# Exploring a minibinder's interface with a DUF2487 protein

Our target is a DUF2487 family protein from Oceanobacillus, or possibly one domain of it. The site we are looking at combines a strand and its neighboring loops with a helical surface near the end of the chain.

Here is the target: MKWTSVDLQKYDQAKEYIDTVIVPLAPFQIGILEASAKNADQYDILTLFSRELEKELMGRIMLAPTYTYIAAAEKSEEVKRLNGWTNHFKKQPFKQVLYISFDPSWRKIASDLEGEFIWLPTASLKDADPAAVKGIIRDQTMQTVELIKSFW

And here is our starting minibinder, 69 residues long: RRLTEKERRRIGKKAFKKAIAADDDEEMKKILVREISKFAGIPKEDLRKMNIAQLINFLFGLMGDPFVQ

Computed backbone of the complex, before any changes:
Amino acid sequence: MKWTSVDLQKYDQAKEYIDTVIVPLAPFQIGILEASAKNADQYDILTLFSRELEKELMGRIMLAPTYTYIAAAEKSEEVKRLNGWTNHFKKQPFKQVLYISFDPSWRKIASDLEGEFIWLPTASLKDADPAAVKGIIRDQTMQTVELIKSFW
Amino acid sequence: RRLTEKERRRIGKKAFKKAIAADDDEEMKKILVREISKFAGIPKEDLRKMNIAQLINFLFGLMGDPFVQ
Repeated sequence: MKWTSVDLQKYDQAKEYIDTVIVPLAPFQIGILEASAKNADQYDILTLFSRELEKELMGRIMLAPTYTYIAAAEKSEEVKRLNGWTNHFKKQPFKQVLYISFDPSWRKIASDLEGEFIWLPTASLKDADPAAVKGIIRDQTMQTVELIKSFW
Repeated sequence: RRLTEKERRRIGKKAFKKAIAADDDEEMKKILVREISKFAGIPKEDLRKMNIAQLINFLFGLMGDPFVQ
């Protein structure tokens, strides 16, 4: 189930089967072209990847909107905000809250998150031909589904 | 063949969480190589030829492989 008005028409019927919420985490910055462009490319890849995960795990997961934060922001403050998101999700019958990111800066503070944290590398897509990107994302999706099943 | 699906997922998840908690990429790679070698019986020398992204994808594949011991 995606965060869309169409999908949400079915939420009350499906909410005891949709026991997992996935929240993608992506940094934003502007001002330094190379860093800004890298963040934007990774945001696009994370968006495509998250949509493929929802398609593979349809019927059991809700894909939440991407949580976007300032790249230079203090991660301890972002953890406080995300723990507020976890508290909101706990009002629903979610059994798992999964935070997924390509941003390595989360790895050292992830233990302070009140949900599960999944870091993934993006290196395999850096110089990929645009026509091949869809296949690469699909292969990464299928491998990551095995990890997501380990929480169930 | 001796591991159940639940055991493979538990072992693989534990290995993954330990690896991503590492202080840097060098330590993460050391943990991935050690844990995958232990999980699948593959010589560490062969695993050291792979980069972190390849090692992570390989670990995820092992979770779904019914022939892992």

Every structure and every verdict on binding here comes from computation, with nothing measured.

The target's strand runs from E116 to W119 and L120, followed by P121 in a loop. R107 and K108 lie nearby, and a helix presents Q143, E146, L147, S150 and F151. The binder meets this surface with its first, second and fourth helices. All the target residues we discuss are numbered above 100, so lower numbers belong to the binder.

Each variant is made from, and compared with, the best design so far.

## 1. M28E

We begin in the binder's second helix, replacing M28, which rests against the target's R107 and W119, with glutamate. The mutation is predicted to impair binding severely, and no reliable pose emerges. Although glutamate could in principle pair with arginine, the likely problem is putting a charge where methionine covers a tryptophan ring. We keep M28.

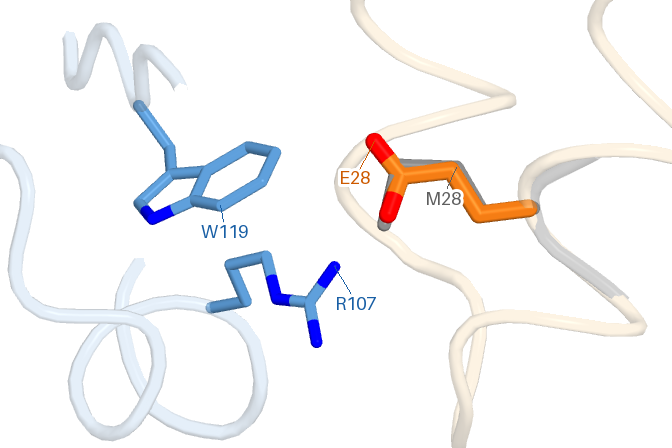
M28E overlaid on the earlier pose beside R107 and W119, with the old side chain in gray, the new one in orange and target residues in blue. The close-ups each come from a single predicted structure, whose polar contacts are dashed; the discussion ignores those that don't recur across predictions.

## 2. N57Y

In the fourth helix, N57 only grazes Q143. With tyrosine here, the modelled interface improves greatly. Y57 lies against P121, Q140 and Q143 and hydrogen-bonds to the backbone of P121, while the binder's G61 loses its backbone hydrogen bond to Q143. The ring probably fills space that asparagine leaves open, with its hydroxyl providing an anchor. This becomes the best design so far.

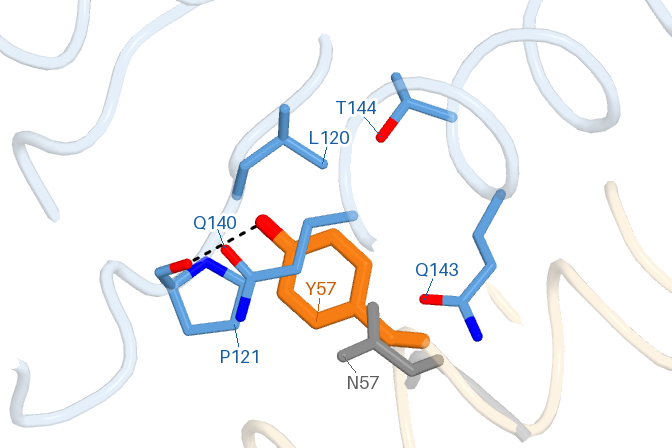
N57Y with the target's L120, P121, Q140, Q143 and T144.

## 3. D25S

Back in the second helix, D25 forms a salt bridge with R107. Substituting serine makes the design rank far lower, and the complex can no longer be modelled with confidence. Serine is short and neutral, so the lost charge pair is the natural suspect. Aspartate stays.

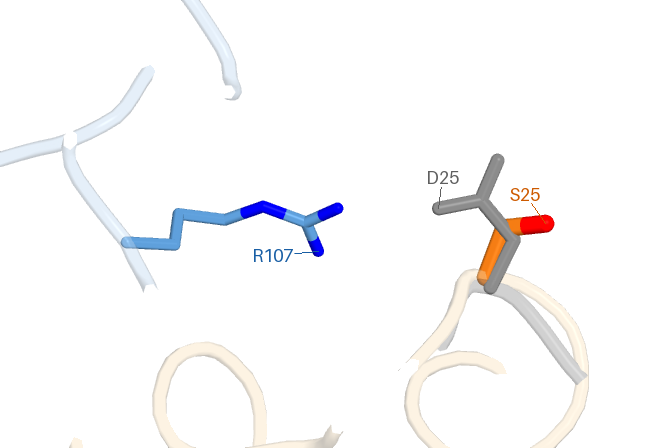
D25S overlaid on the earlier pose, next to the target's R107.

## 4. I20M

Next, methionine replaces I20, which leans on W119 from the first helix. Predicted binding is essentially unchanged. M20 keeps that contact and also reaches R107 and F117, but touching more residues need not mean a better fit, and the flexible chain may simply do isoleucine's job. We stay with I20.

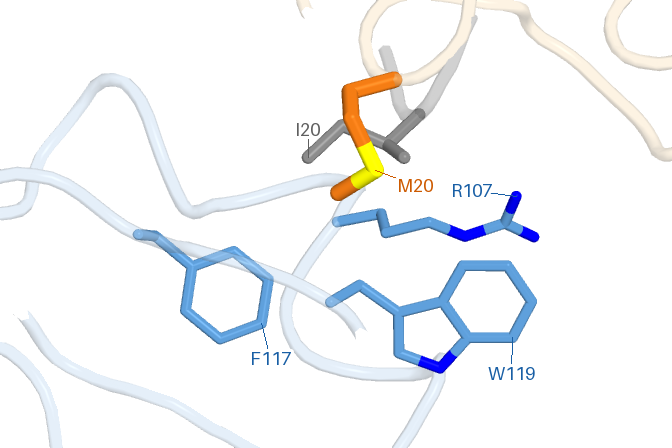
I20M with the target's R107, F117 and W119.

## 5. D23N

D23 sits in a binder loop, just brushing K108. Changing it to asparagine is predicted to impair binding sharply, leaving no dependable pose. So faint a contact does not explain so large an effect, and we do not take the mutation forward.

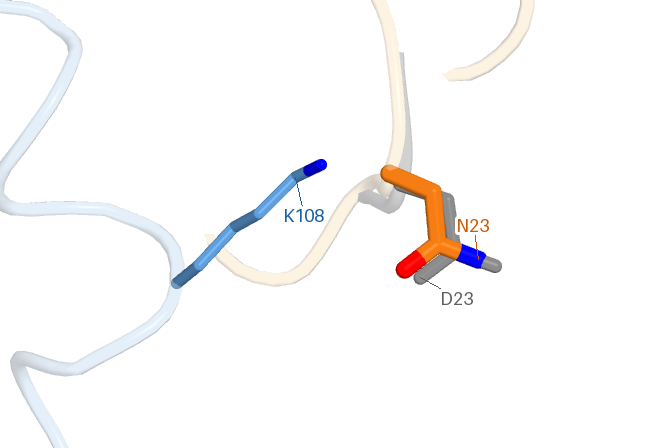
D23N overlaid on the earlier pose, near the target's K108.

## 6. R9K

In the best design so far, R9 of the first helix forms a salt bridge with E146 and touches K149 and S150, bringing its charge close to the like charge of K149. Lysine here ranks about the same. It keeps the salt bridge and both contacts without the close approach of like charges, suggesting that either long, positive side chain serves. R9 remains.

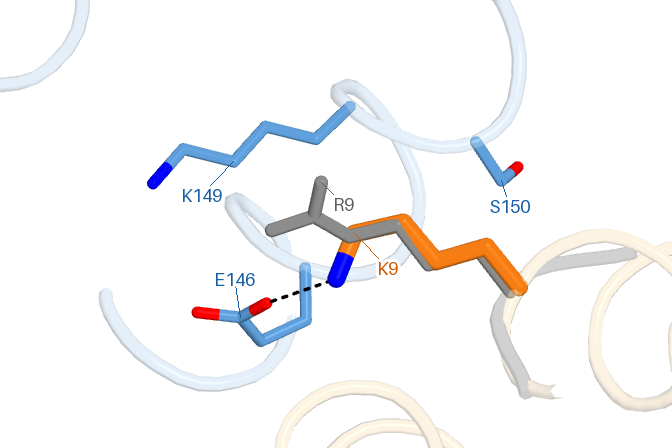
R9K with the target's E146, K149 and S150.

## 7. F16E

Now glutamate replaces F16, whose ring extends from the first helix onto I118 and L147. The modelled interface deteriorates badly. E16 makes only a glancing contact with W119. Elsewhere, I20 gains a backbone hydrogen bond to R107, but K13 loses its bond to the S150 backbone, F60 loses L120, and M63 loses E146. A charge seems poorly suited to this hydrophobic patch, so we discard the variant.

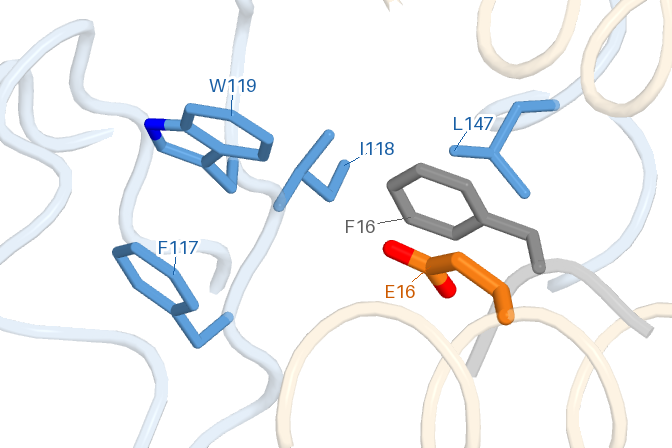
F16E with the target's F117, I118, W119 and L147.

## 8. D23M

We return to loop residue D23 and its faint contact with K108, this time with methionine. The ranking hardly moves, and M23 brushes K108 just as lightly. Since methionine is also neutral, loss of charge alone cannot account for the asparagine result, which remains unexplained. We retain D23.

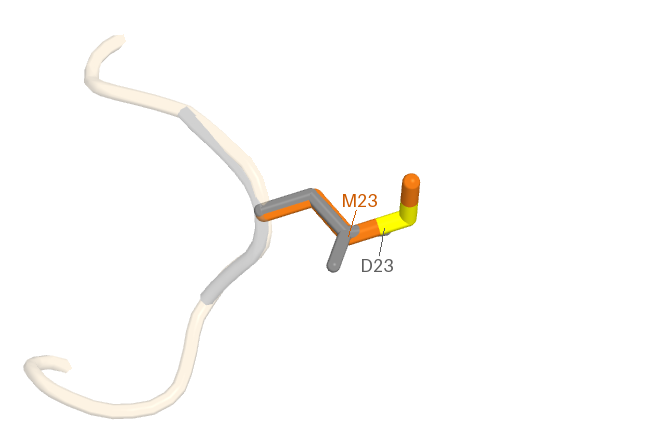
D23M, with no target residue close enough to be drawn.

## 9. Y57Q

Here glutamine replaces Y57, which contacts P121, Q140 and Q143 and hydrogen-bonds to the P121 backbone. The variant ranks lower. Q57 loses P121 altogether and only skims the two target glutamines. Together with the original asparagine, this suggests that an amide cannot match tyrosine's reach and broad face. Tyrosine stays.

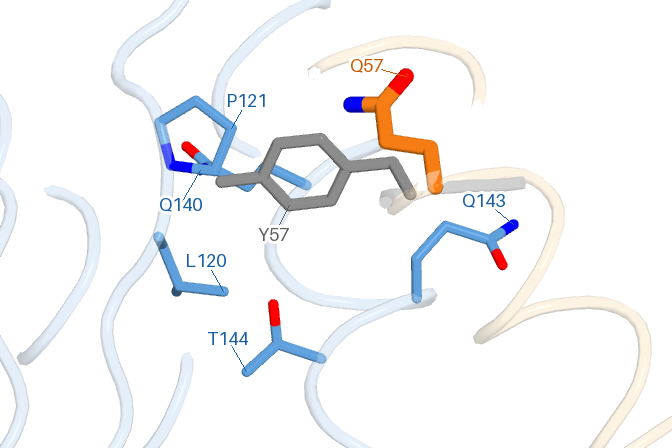
Y57Q with the target's L120, P121, Q140, Q143 and T144.

## 10. D25Q

D25, the salt-bridge partner of R107, now becomes glutamine. Again the modelled interface deteriorates drastically, with no trustworthy placement of the binder. Both a short and a long neutral polar residue have now fared poorly, which points toward the negative charge as the important feature. We keep D25.

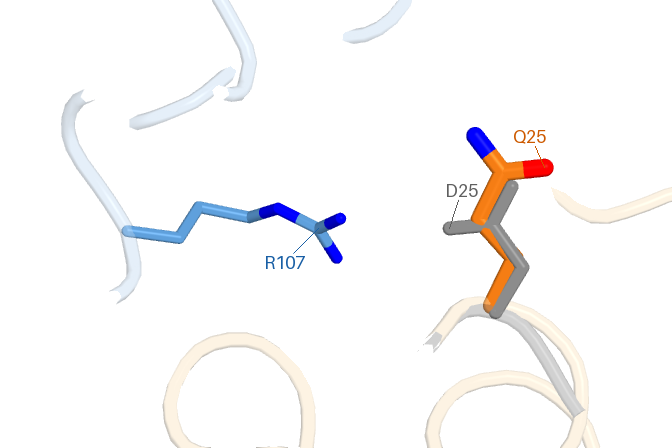
D25Q overlaid on the earlier pose, next to the target's R107.

## 11. K6I

K6, early in the first helix, has no consistent contact with the target. Swapping it for isoleucine leaves predicted binding much as it was. I6 makes no lasting contact either, presumably because this position lies outside the interface. The mutation is not adopted.

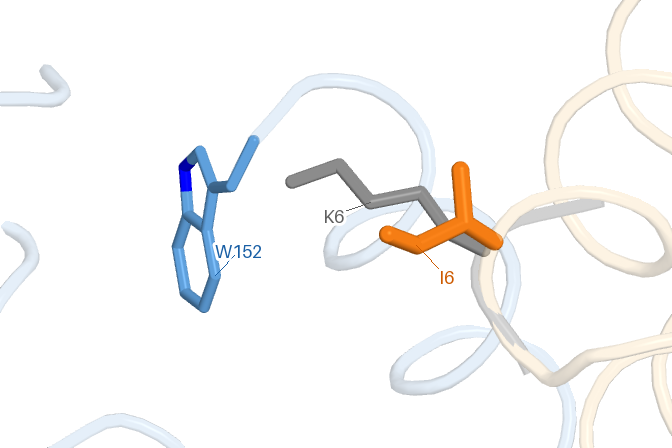
K6I with the target's W152.

## 12. K6W

At the same position, tryptophan replaces the unengaged lysine. This variant also ranks level with the best design so far. Even the large ring finds no stable partner, and a new backbone hydrogen bond between the binder's I20 and R107 brings no evident benefit. We leave K6 in place.

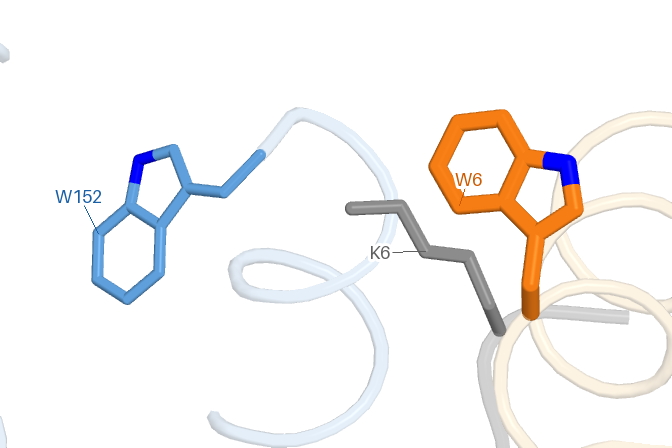
K6W with the target's W152.

## 13. F16Y

We come back to F16, against I118 and L147, and add a hydroxyl by making it tyrosine. This is predicted to improve binding. Y16 keeps L147, gives up I118 and hydrogen-bonds to the backbone of W119. Around it, K17 gains contact with F151, Y57 gains a backbone hydrogen bond to Q143, and I20 loses W119.

The likely advantage is that the ring still covers hydrophobic surface while the hydroxyl satisfies a backbone group on the strand. F16Y joins N57Y in the best design so far.

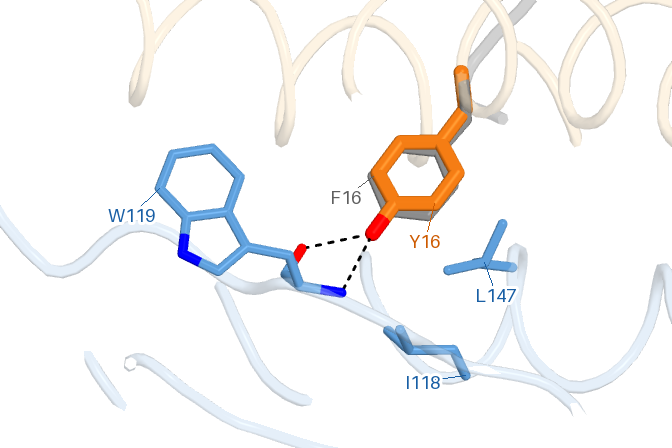
F16Y with the target's I118, W119 and L147.

## 14. G64D

G64, in the fourth helix, makes only marginal contact with E146. With aspartate there, the design ranks lower. D64 presses against E146, bringing two negative charges together, and Y57 loses its backbone hydrogen bond to Q143. Repulsion may contribute, as may simple crowding. We keep glycine.

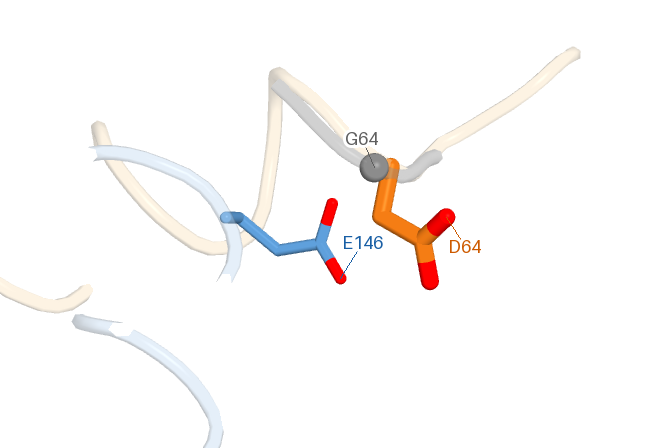
G64D beside the target's E146.

## 15. G64V

Now we give G64, still just at the edge of E146, the uncharged side chain of valine. This too is predicted to impair binding. V64 contacts E146, and the same Y57 backbone bond disappears. Charge therefore cannot explain both results. More plausibly, added bulk disturbs how this helix sits on the target, so G64 remains.

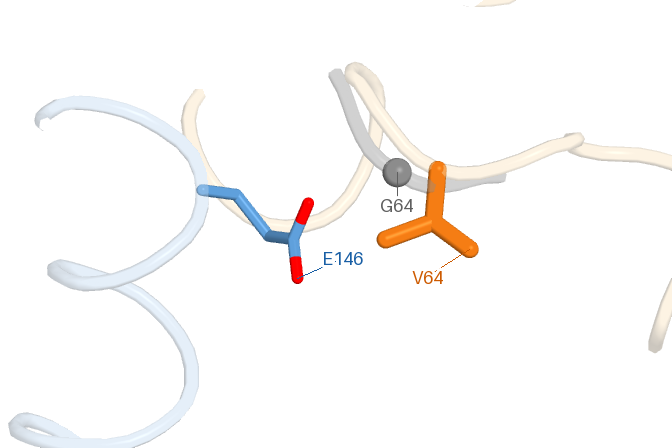
G64V beside the target's E146.

## 16. Y16G

Y16 touches L147 and hydrogen-bonds to the W119 backbone, and we now replace it with glycine. The variant ranks far lower and has no convincing bound pose. Glycine removes both ring and hydroxyl and may also loosen the helix. As with glutamate, the result suggests a need for an aromatic ring, and we keep Y16.

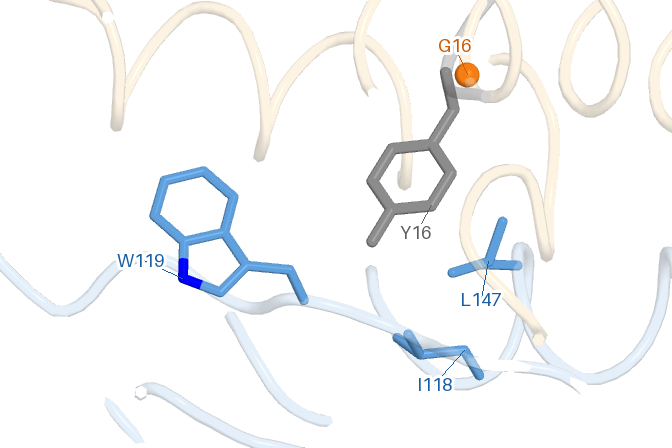
Y16G overlaid on the earlier pose, with the target's I118, W119 and L147.

## 17. F58N

F58 follows Y57 in the fourth helix but makes no regular contact with the target. Changing it to asparagine has little effect on the modelled interface. N58 grazes Q143, and I20 picks up contact with R107. This ring apparently contributes little to predicted binding, and with nothing gained, F58 stays.

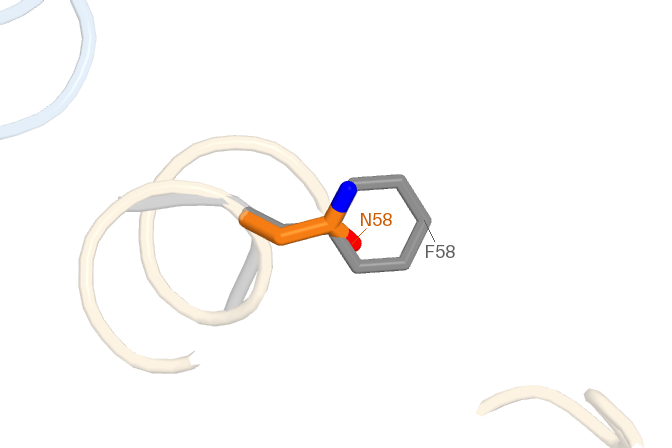
F58N, with no target residue close enough to be drawn.

## 18. M63V

M63 reaches from the fourth helix to E146 and L147. When it becomes valine, the modelled interface deteriorates. V63 keeps E146 but loses L147. R9 also loses its salt bridge with E146 and its proximity to the charge of K149, and Y57 loses its backbone bond to Q143. The short, branched side chain probably cannot span the gap that methionine fills. We retain M63.

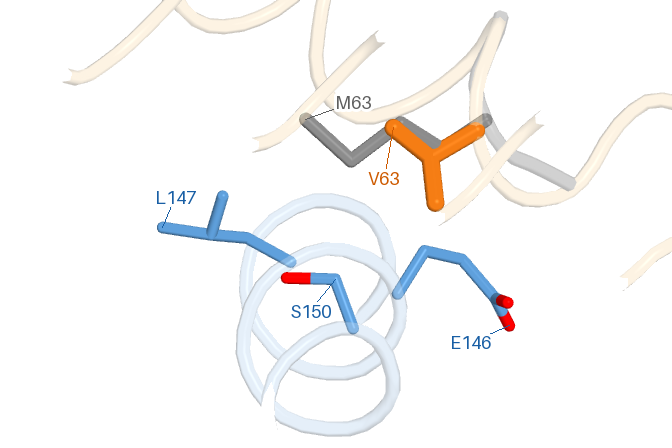
M63V with the target's E146, L147 and S150.

## What this target wants

The best design overall is F16Y/N57Y, which ranks far higher than the start and has a confidently predicted interface.

Its sequence is: RRLTEKERRRIGKKAYKKAIAADDDEEMKKILVREISKFAGIPKEDLRKMNIAQLIYFLFGLMGDPFVQ

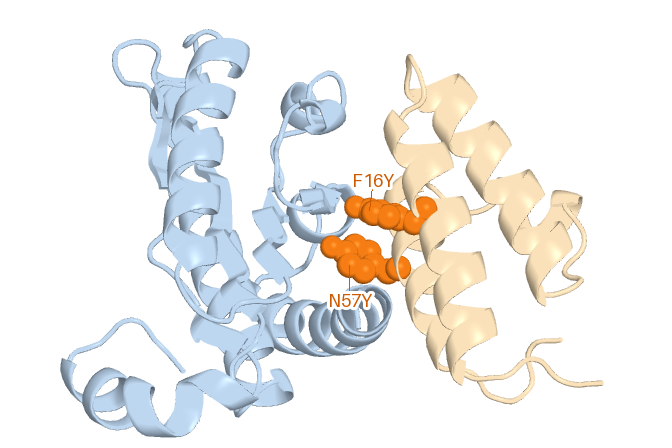
The final complex, with the target in pale blue, the binder in pale orange and the side chains that differ from the start as orange spheres.

The predictions favor tyrosine at binder positions 16 and 57. Each combines ring contact with a hydrogen bond to the target's backbone, at W119 and P121 respectively. They also favor aspartate at 25 opposite R107, methionine at 28 over R107 and W119, and a long hydrophobic side chain at 63 that reaches L147.

A53, I56 and F60 complete the hydrophobic contacts, while K13 bonds to the S150 backbone and K17 pairs with E116, though none of these was varied. Position 9 accepts arginine or lysine opposite E146, and positions 6, 20 and 58 tolerate the substitutions tried.

The predictions argue against glutamate at 16 or 28, glycine at 16, neutral polar residues at 25, amides at 57, shortening 63 and adding bulk at 64. Asparagine at 23 is also disfavored, for reasons the contacts do not reveal. Above all, the models favor covering the hydrophobic surface around W119, P121 and L147 with side chains that can also meet the backbone beside it, while preserving the charge pair with R107.